# Substitutions in a minibinder against ribosomal protein cS23

The target is the probable small ribosomal subunit protein cS23 from Cyanobacterium.

Target sequence: MEATVETLETNIEGRFVLKVVWLDKDVALAVDYVISKGTSPLTPYYFWPRSDAWQDLKDELDKKNWITDTEKIELLNQATEIINFWQEKGRVTSMAQAQQKFPGVVFSGTN

Starting binder: SKEEIIEMLEELKEDFEELEEEFGANFENLFKEIEFIIELADEMSEEELYNHYQMMKQLYEVIKVELQQ

The predicted pose of the binder on its target:
């Protein structure tokens, strides 16, 4: 349990935060790396569907050989879920609902 | 210089605030992002600080265009 916190001395380096900008025509995604005083940008923001943000994020994460395959998969799965939720054509899909569904994700934008 | 970049970041925060007020957006987490960049400016190189500014500026420009449609 506690093994990942300080086990590799790299646990300080192994935490990520997904950031989302929720807009009417696009959703933007970025990943930060957790540091001692907060977070540091790991990727730029990628806008879906303006571009293939999921693939762009994957390509950027793949450049970093210090990120484990498990960590990349978890981030990309979360990104998929957010994009799918944002794309749902239901009558009420809002940023507030997304924040409730994805509590570990940092949201900004419009409802 | 770092001081100039910090001024540009402060201006960018004001620009986001104007968008927030005009369009009823919630950019509080973006404000916190900018504030944190400024807080850590002394611990970054000038180039790193400028890259952070450019990332936030590009984000602002895309958001602005989308909101004004």
């Amino acid at each position: 349990m506690e093994a990942t916190v300080e086990t590799l001395e790299t646990n300080i380096e192994g935490r990520f935060v997904l950031k989302v900008v929720w807009l009417d025509k696009d959703v933007a995604l970025a990943v930060d790396y957790v540091i001692s005083k907060g977070t540091s940008p790991l990727t730029p923001y990628y806008f879906w569907p303006r571009s293939d943000a999921w693939q762009d994020l994957k390509d950027e994460l793949d450049k970093k050989n210090w990120i484990t395959d498990t960590e990349k998969i978890e981030l990309l799965n979360q990104a998929t879920e957010i994009i799918n939720f944002w794309q749902e054509k239901g009558r009420v899909t809002s940023m507030a609902q997304a924040q409730q569904k994805f509590p570990g994700v940092v949201f900004s934008g419009t409802n | 210089s770092k001081e100039e970049i910090i001024e540009m970041l402060e201006e960018l925060k004001e620009d986001f605030e104007e968008l927030e007020e005009e369009f009823g957006a919630n950019f509080e987490n973006l404000f916190k992002e900018i504030e944190f960049i400024i807080e850590l400016a002394d611990e970054m190189s000038e180039e790193e600080l400028y890259n952070h500014y450019q990332m936030m500026k590009q984000l602002y420009e895309v958001i602005k265009v989308e909101l004004q449609q």

Every structure here is modelled, and every binding outcome is predicted from the modelled interface rather than measured.

## Trial 1

N29->H + L59->K makes the modelled interaction far weaker, so the starting binder remains the incumbent. Binder N29 ordinarily hydrogen-bonds to the backbone of target F107, while binder L59 rests against target V21, Y45 and F47. The variant cannot be placed reliably. Burying a charge in that hydrophobic patch is a plausible cause, though neither substitution is tested alone.

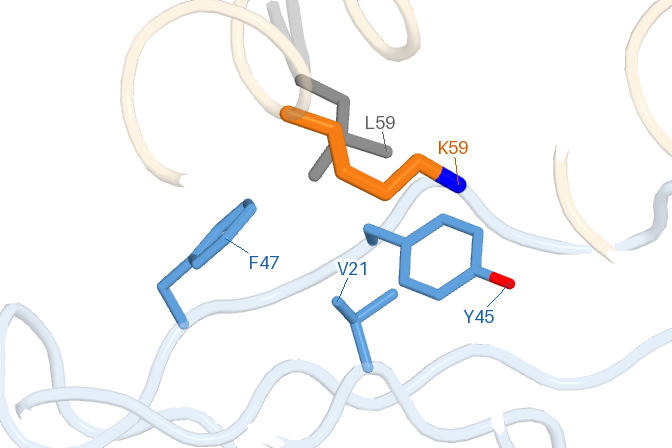
L59->K, with the old side chain gray, the new one orange, and target V21, Y45 and F47 blue. Throughout, dashed lines are the polar contacts of just the one model drawn; the text counts only contacts that most of the models share.

## Trial 2

With A25->V + E28->S, predicted affinity is lower. Binder A25 only grazes target G109 and T110, whereas valine packs against T110. Binder position 28 has no lasting contact either way, so the contacts leave the decline unexplained.

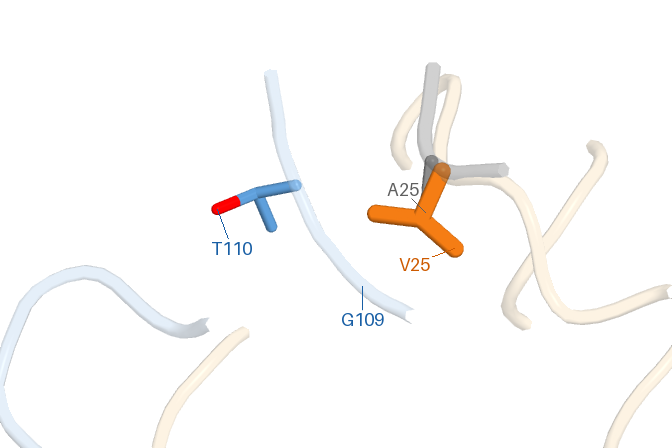
A25->V beside target G109 and T110.

## Trial 3

N26->D + L40->M + I63->V improves predicted binding, and all three carry forward. Binder position 26 keeps its backbone hydrogen bond to target G109, and position 40 stays peripheral. The smaller V63 retains target L23 but gives up V21, while binder M55 picks up target P44. No single change clearly accounts for the gain.

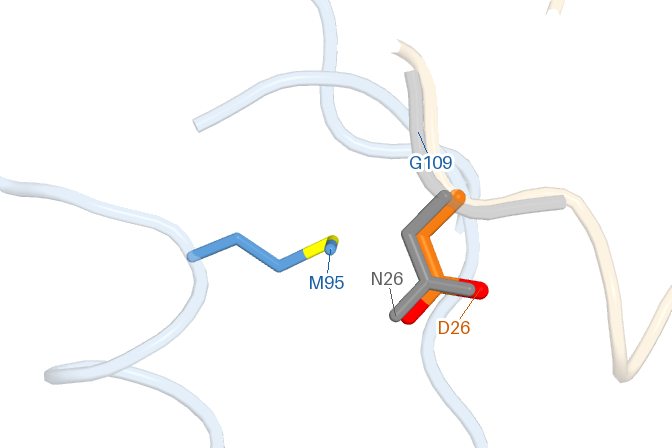
N26->D near target M95 and G109.

## Trial 4

E33->D + L59->M leaves predicted binding essentially unchanged, and the incumbent stays. The shorter aspartate preserves a salt bridge to target K19, but loses the hydrogen bond to target Y45 and lies near the like-charged D32. Methionine still covers target Y45 and F47, suggesting that another hydrophobic residue can serve here.

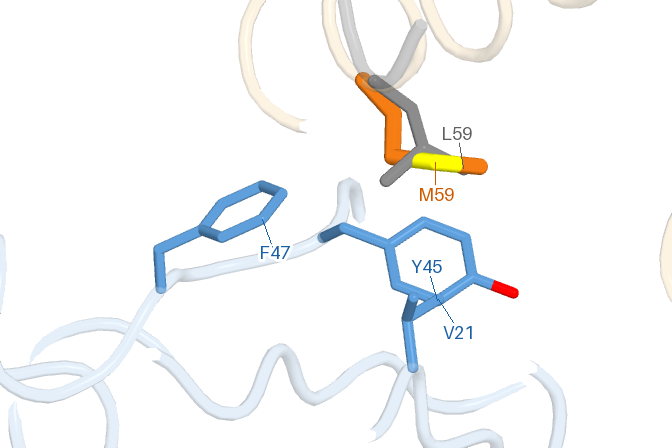
L59->M against target V21, Y45 and F47.

## Trial 5

D26->Y + F36->W + E66->W is computed to be highly unfavorable. In the incumbent, F36 lies against target I35 and K37, and E66 hydrogen-bonds to the backbone of target D24, K25 and D26. No dependable binding arrangement emerges for the variant. Tryptophan cannot accept hydrogen bonds as a carboxylate does, which may contribute.

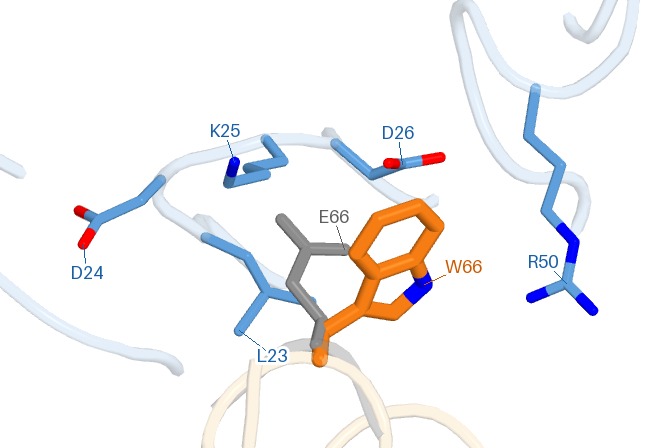
E66->W at target L23, D24, K25, D26 and R50.

## Trial 6

Predicted affinity is much lower with D26->L + E66->R. Leucine keeps the backbone bond to target G109 and adds contact with M95. Arginine turns a like-charge pairing with target D26 into a salt bridge, but forfeits the bonds to that loop's backbone and approaches the positive target R50. Binder Q69 also loses its bond to target K25. These hydrogen bonds may matter more than the obvious charge match.

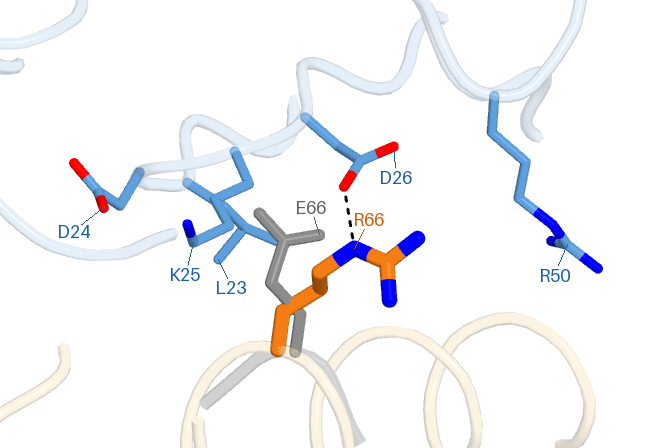
E66->R among target L23, D24, K25, D26 and R50.

## Trial 7

F27->Q + E33->N + E66->L is far inferior by the score. It removes the ring lying on target G109, the charge paired with target K19, and the carboxylate holding the target's D24–D26 backbone. The model finds no trustworthy placement, and any of these losses could be responsible.

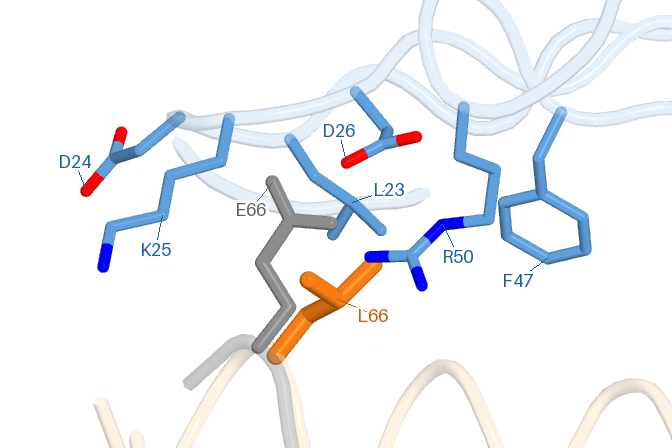
E66->L beside the target's L23–D26 loop, F47 and R50.

## Trial 8

The modelled interaction gets stronger with A25->P + V62->K, giving a new incumbent. Proline settles onto target G109, which alanine only brushes, and may stiffen the binder's loop. Lysine maintains the contact with target F47, presumably through its hydrocarbon stem, and binder E33 gains packing against target K19. The credit cannot be divided between the two substitutions.

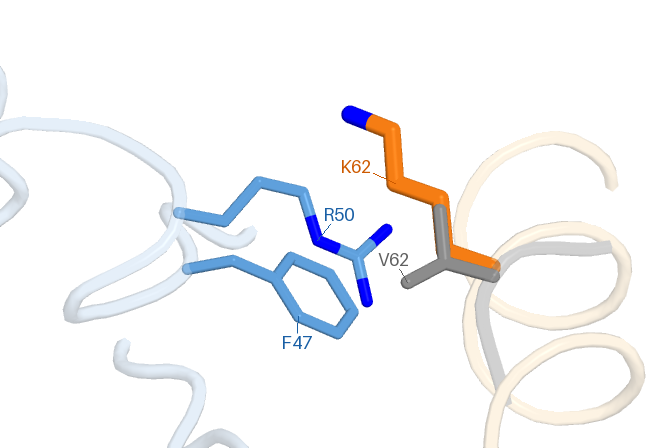
V62->K next to target F47 and R50.

## Trial 9

E28->S + K62->F reduces predicted binding. Phenylalanine reaches target L23, D26 and R50 as well as F47, but binder E66 loses the salt bridge it makes with R50 in the incumbent. The extra packing may displace something more valuable. However, E28->S also appears in trial 2 and could carry its own cost despite lacking steady target contact.

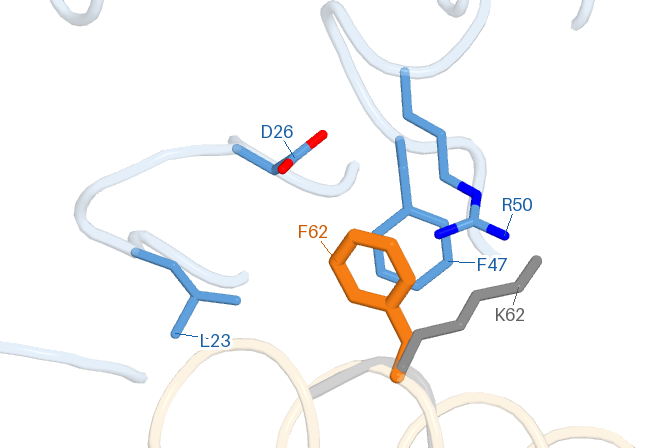
K62->F amid target L23, D26, F47 and R50.

## Trial 10

For D26->P + F36->L, predicted affinity is far lower, and the variant's placement is uncertain. Proline lacks an amide hydrogen and restricts the backbone, so it could disrupt the bond to target G109. Leucine offers less surface to target I35, K37, G38 and T39, which phenylalanine covers.

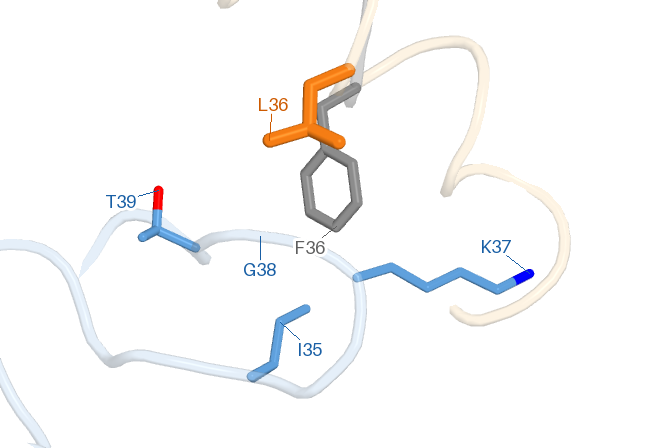
F36->L alongside target I35, K37, G38 and T39.

## Trial 11

K62->V + E66->Y greatly weakens the modelled interaction. Valine still touches target F47, as in earlier incumbents, so suspicion falls on tyrosine. It keeps backbone bonds to target D24 and K25 but loses the one to D26 and the salt bridge to R50. Binder E33 and Q69 also lose hydrogen bonds, and new contacts with target K37 apparently fail to compensate.

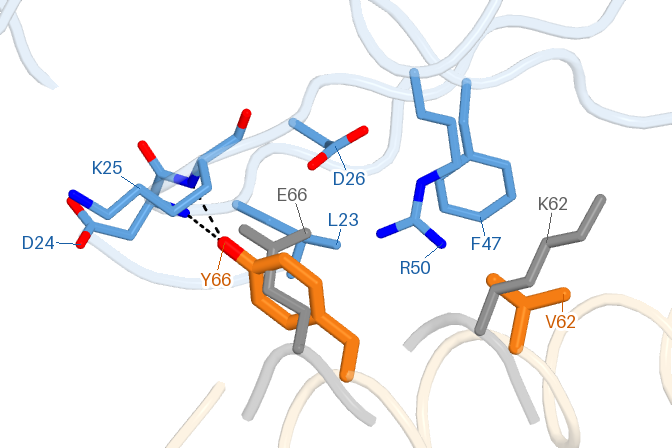
K62->V + E66->Y facing the target's L23–D26 loop, F47 and R50.

## Trial 12

E33->K + M55->I is superior by the score and becomes the incumbent. The charge reversal trades bonds to target K19 and Y45 for a salt bridge with D32 and hydrogen bonds to the backbone and side chain of T39. That network may outweigh repulsion from nearby K19. Isoleucine could also contribute, shifting from target P41 and P44 to P44 and Y45, while binder H52 gains a hydrogen bond to target S40.

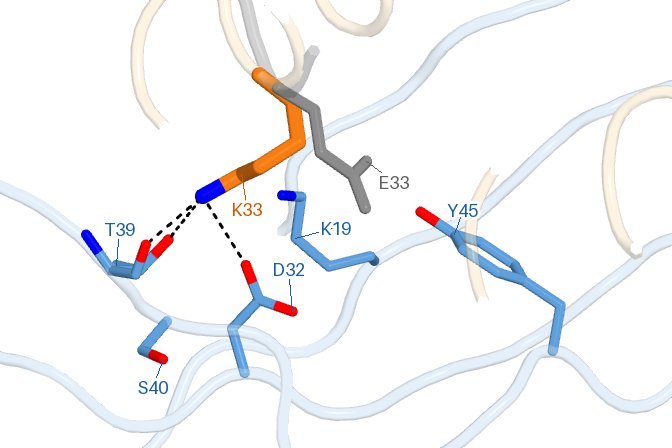
E33->K with target K19, D32, T39, S40 and Y45.

## Trial 13

Predicted binding is reduced by I37->W + H52->Y + I55->T. Tryptophan adds packing on target S40 and P41, but tyrosine drops the hydrogen bond to S40, and threonine presents a more polar surface to P41 and Y45. Binder K33 also loses its salt bridge to target D32. The added bulk may unsettle these polar contacts.

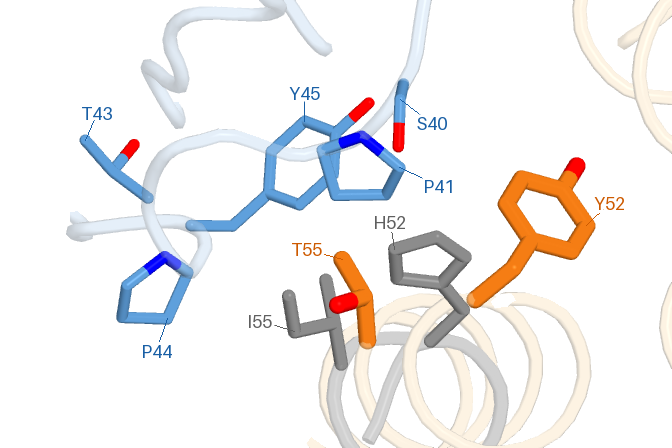
H52->Y + I55->T near target S40, P41, T43, P44 and Y45.

## Trial 14

F27->S + I55->F is computed to be strongly unfavorable. Serine abandons the contact with target G109, and the binder docks differently, with F55 against target W48, W54, T80 and I83. Losing one ring, or crowding another against target P44 and Y45, may undermine the original fit.

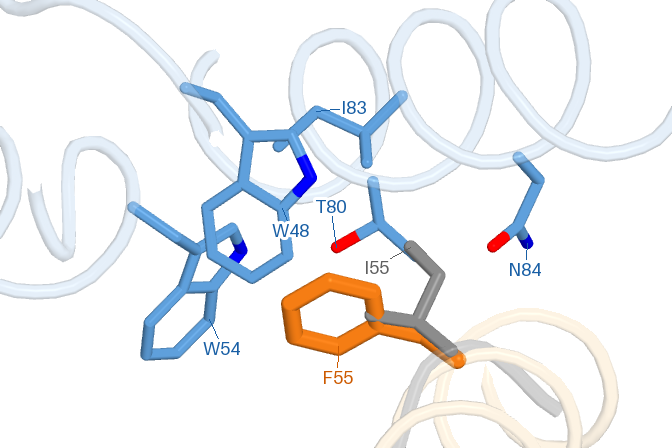
I55->F with target W48, W54, T80, I83 and N84, the old binder overlaid on the new pose.

## Trial 15

D26->F + I55->L sharply lowers predicted affinity, leaving no well-defined complex. The incumbent uses these positions to bond to the backbone of target G109 and pack against P44 and Y45. Phenylalanine might alter the binder's loop, or leucine's different branching might fit poorly, but the cause is unresolved.

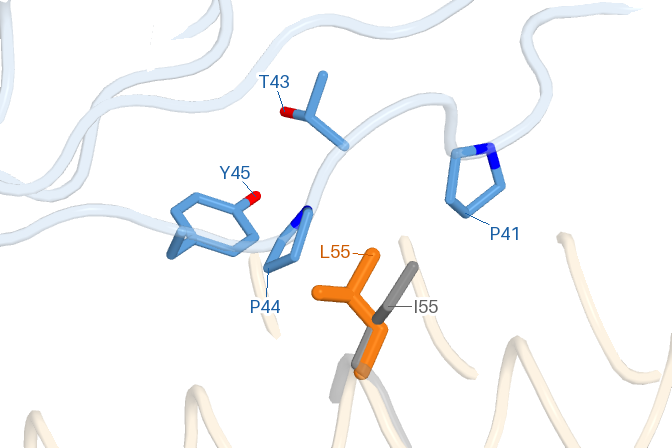
I55->L by target P41, T43, P44 and Y45, the variant overlaid on the earlier design's pose.

## Trial 16

With F27->S + E66->N, the modelled interaction gets much weaker and the binder has no reliable position. Serine removes the ring over target G109. Asparagine, shorter than glutamate and neutral, cannot form the salt bridge to target R50 and may fall short of the target's D24–D26 backbone.

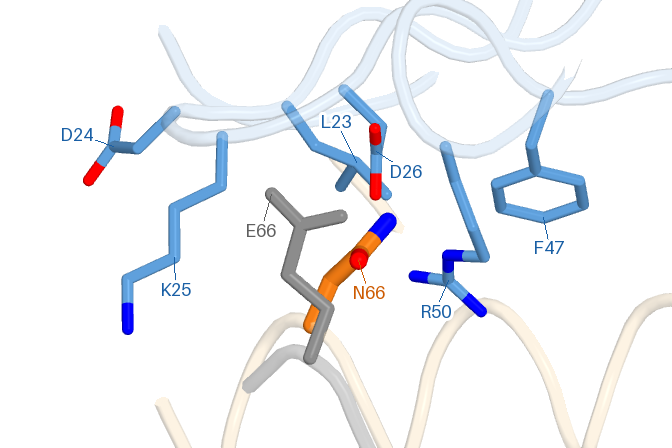
E66->N near target L23–D26, F47 and R50, the variant superimposed on the earlier design's pose.

## Trial 17

P25->Y + F36->H greatly reduces predicted binding. Tyrosine extends beyond target G109 to L23 and T110. Histidine exchanges packing on target I35, K37 and G38 for a hydrogen bond to the K37 backbone, and binder H52 loses its bond to target S40. The new contacts seem a poor substitute for phenylalanine's nonpolar coverage.

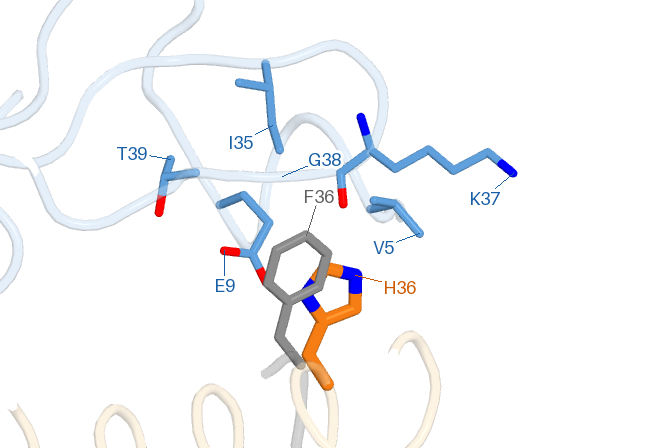
F36->H with target V5, E9, I35, K37, G38 and T39.

## What the target wants from a binder

The best design comes from trial 12, with far higher predicted affinity than the start. It carries A25->P + N26->D + E33->K + L40->M + M55->I + V62->K + I63->V.

Final binder: SKEEIIEMLEELKEDFEELEEEFGPDFENLFKKIEFIIEMADEMSEEELYNHYQIMKQLYEKVKVELQQ

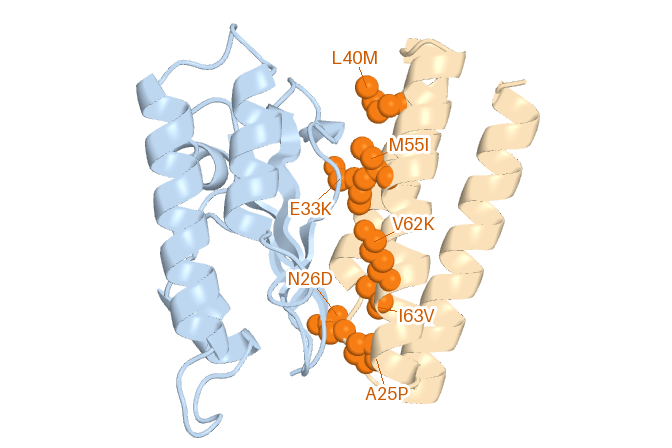
The final complex, with the target pale blue, the binder pale orange, and side chains that differ from the start as orange spheres.

Because the substitutions come in groups, preferences at single positions are inferences. Along the target's V106–G109 strand, the predictions favor binder P25, D26, F27, N29 and L30, which combine packing with hydrogen bonds to the backbone. In the middle, they favor binder K33 facing target D32 and T39, phenylalanine at binder position 36 against the I35–G38 loop, and binder H52 beside target S40 and P41.

The target's nonpolar surface of V21, P44, Y45 and F47 appears to suit aliphatic residues at binder positions 55, 59 and 63, with lysine accommodated at 62. Binder position 66 appears to need glutamate, which engages both the target's D24–D26 backbone and R50: every variant replacing it has much lower predicted affinity.

The predictions argue against a positive charge at binder position 59, replacing F27 or F36, and placing proline or a large hydrophobic residue at 26. They also discourage gaining packing at the expense of established hydrogen bonds and salt bridges.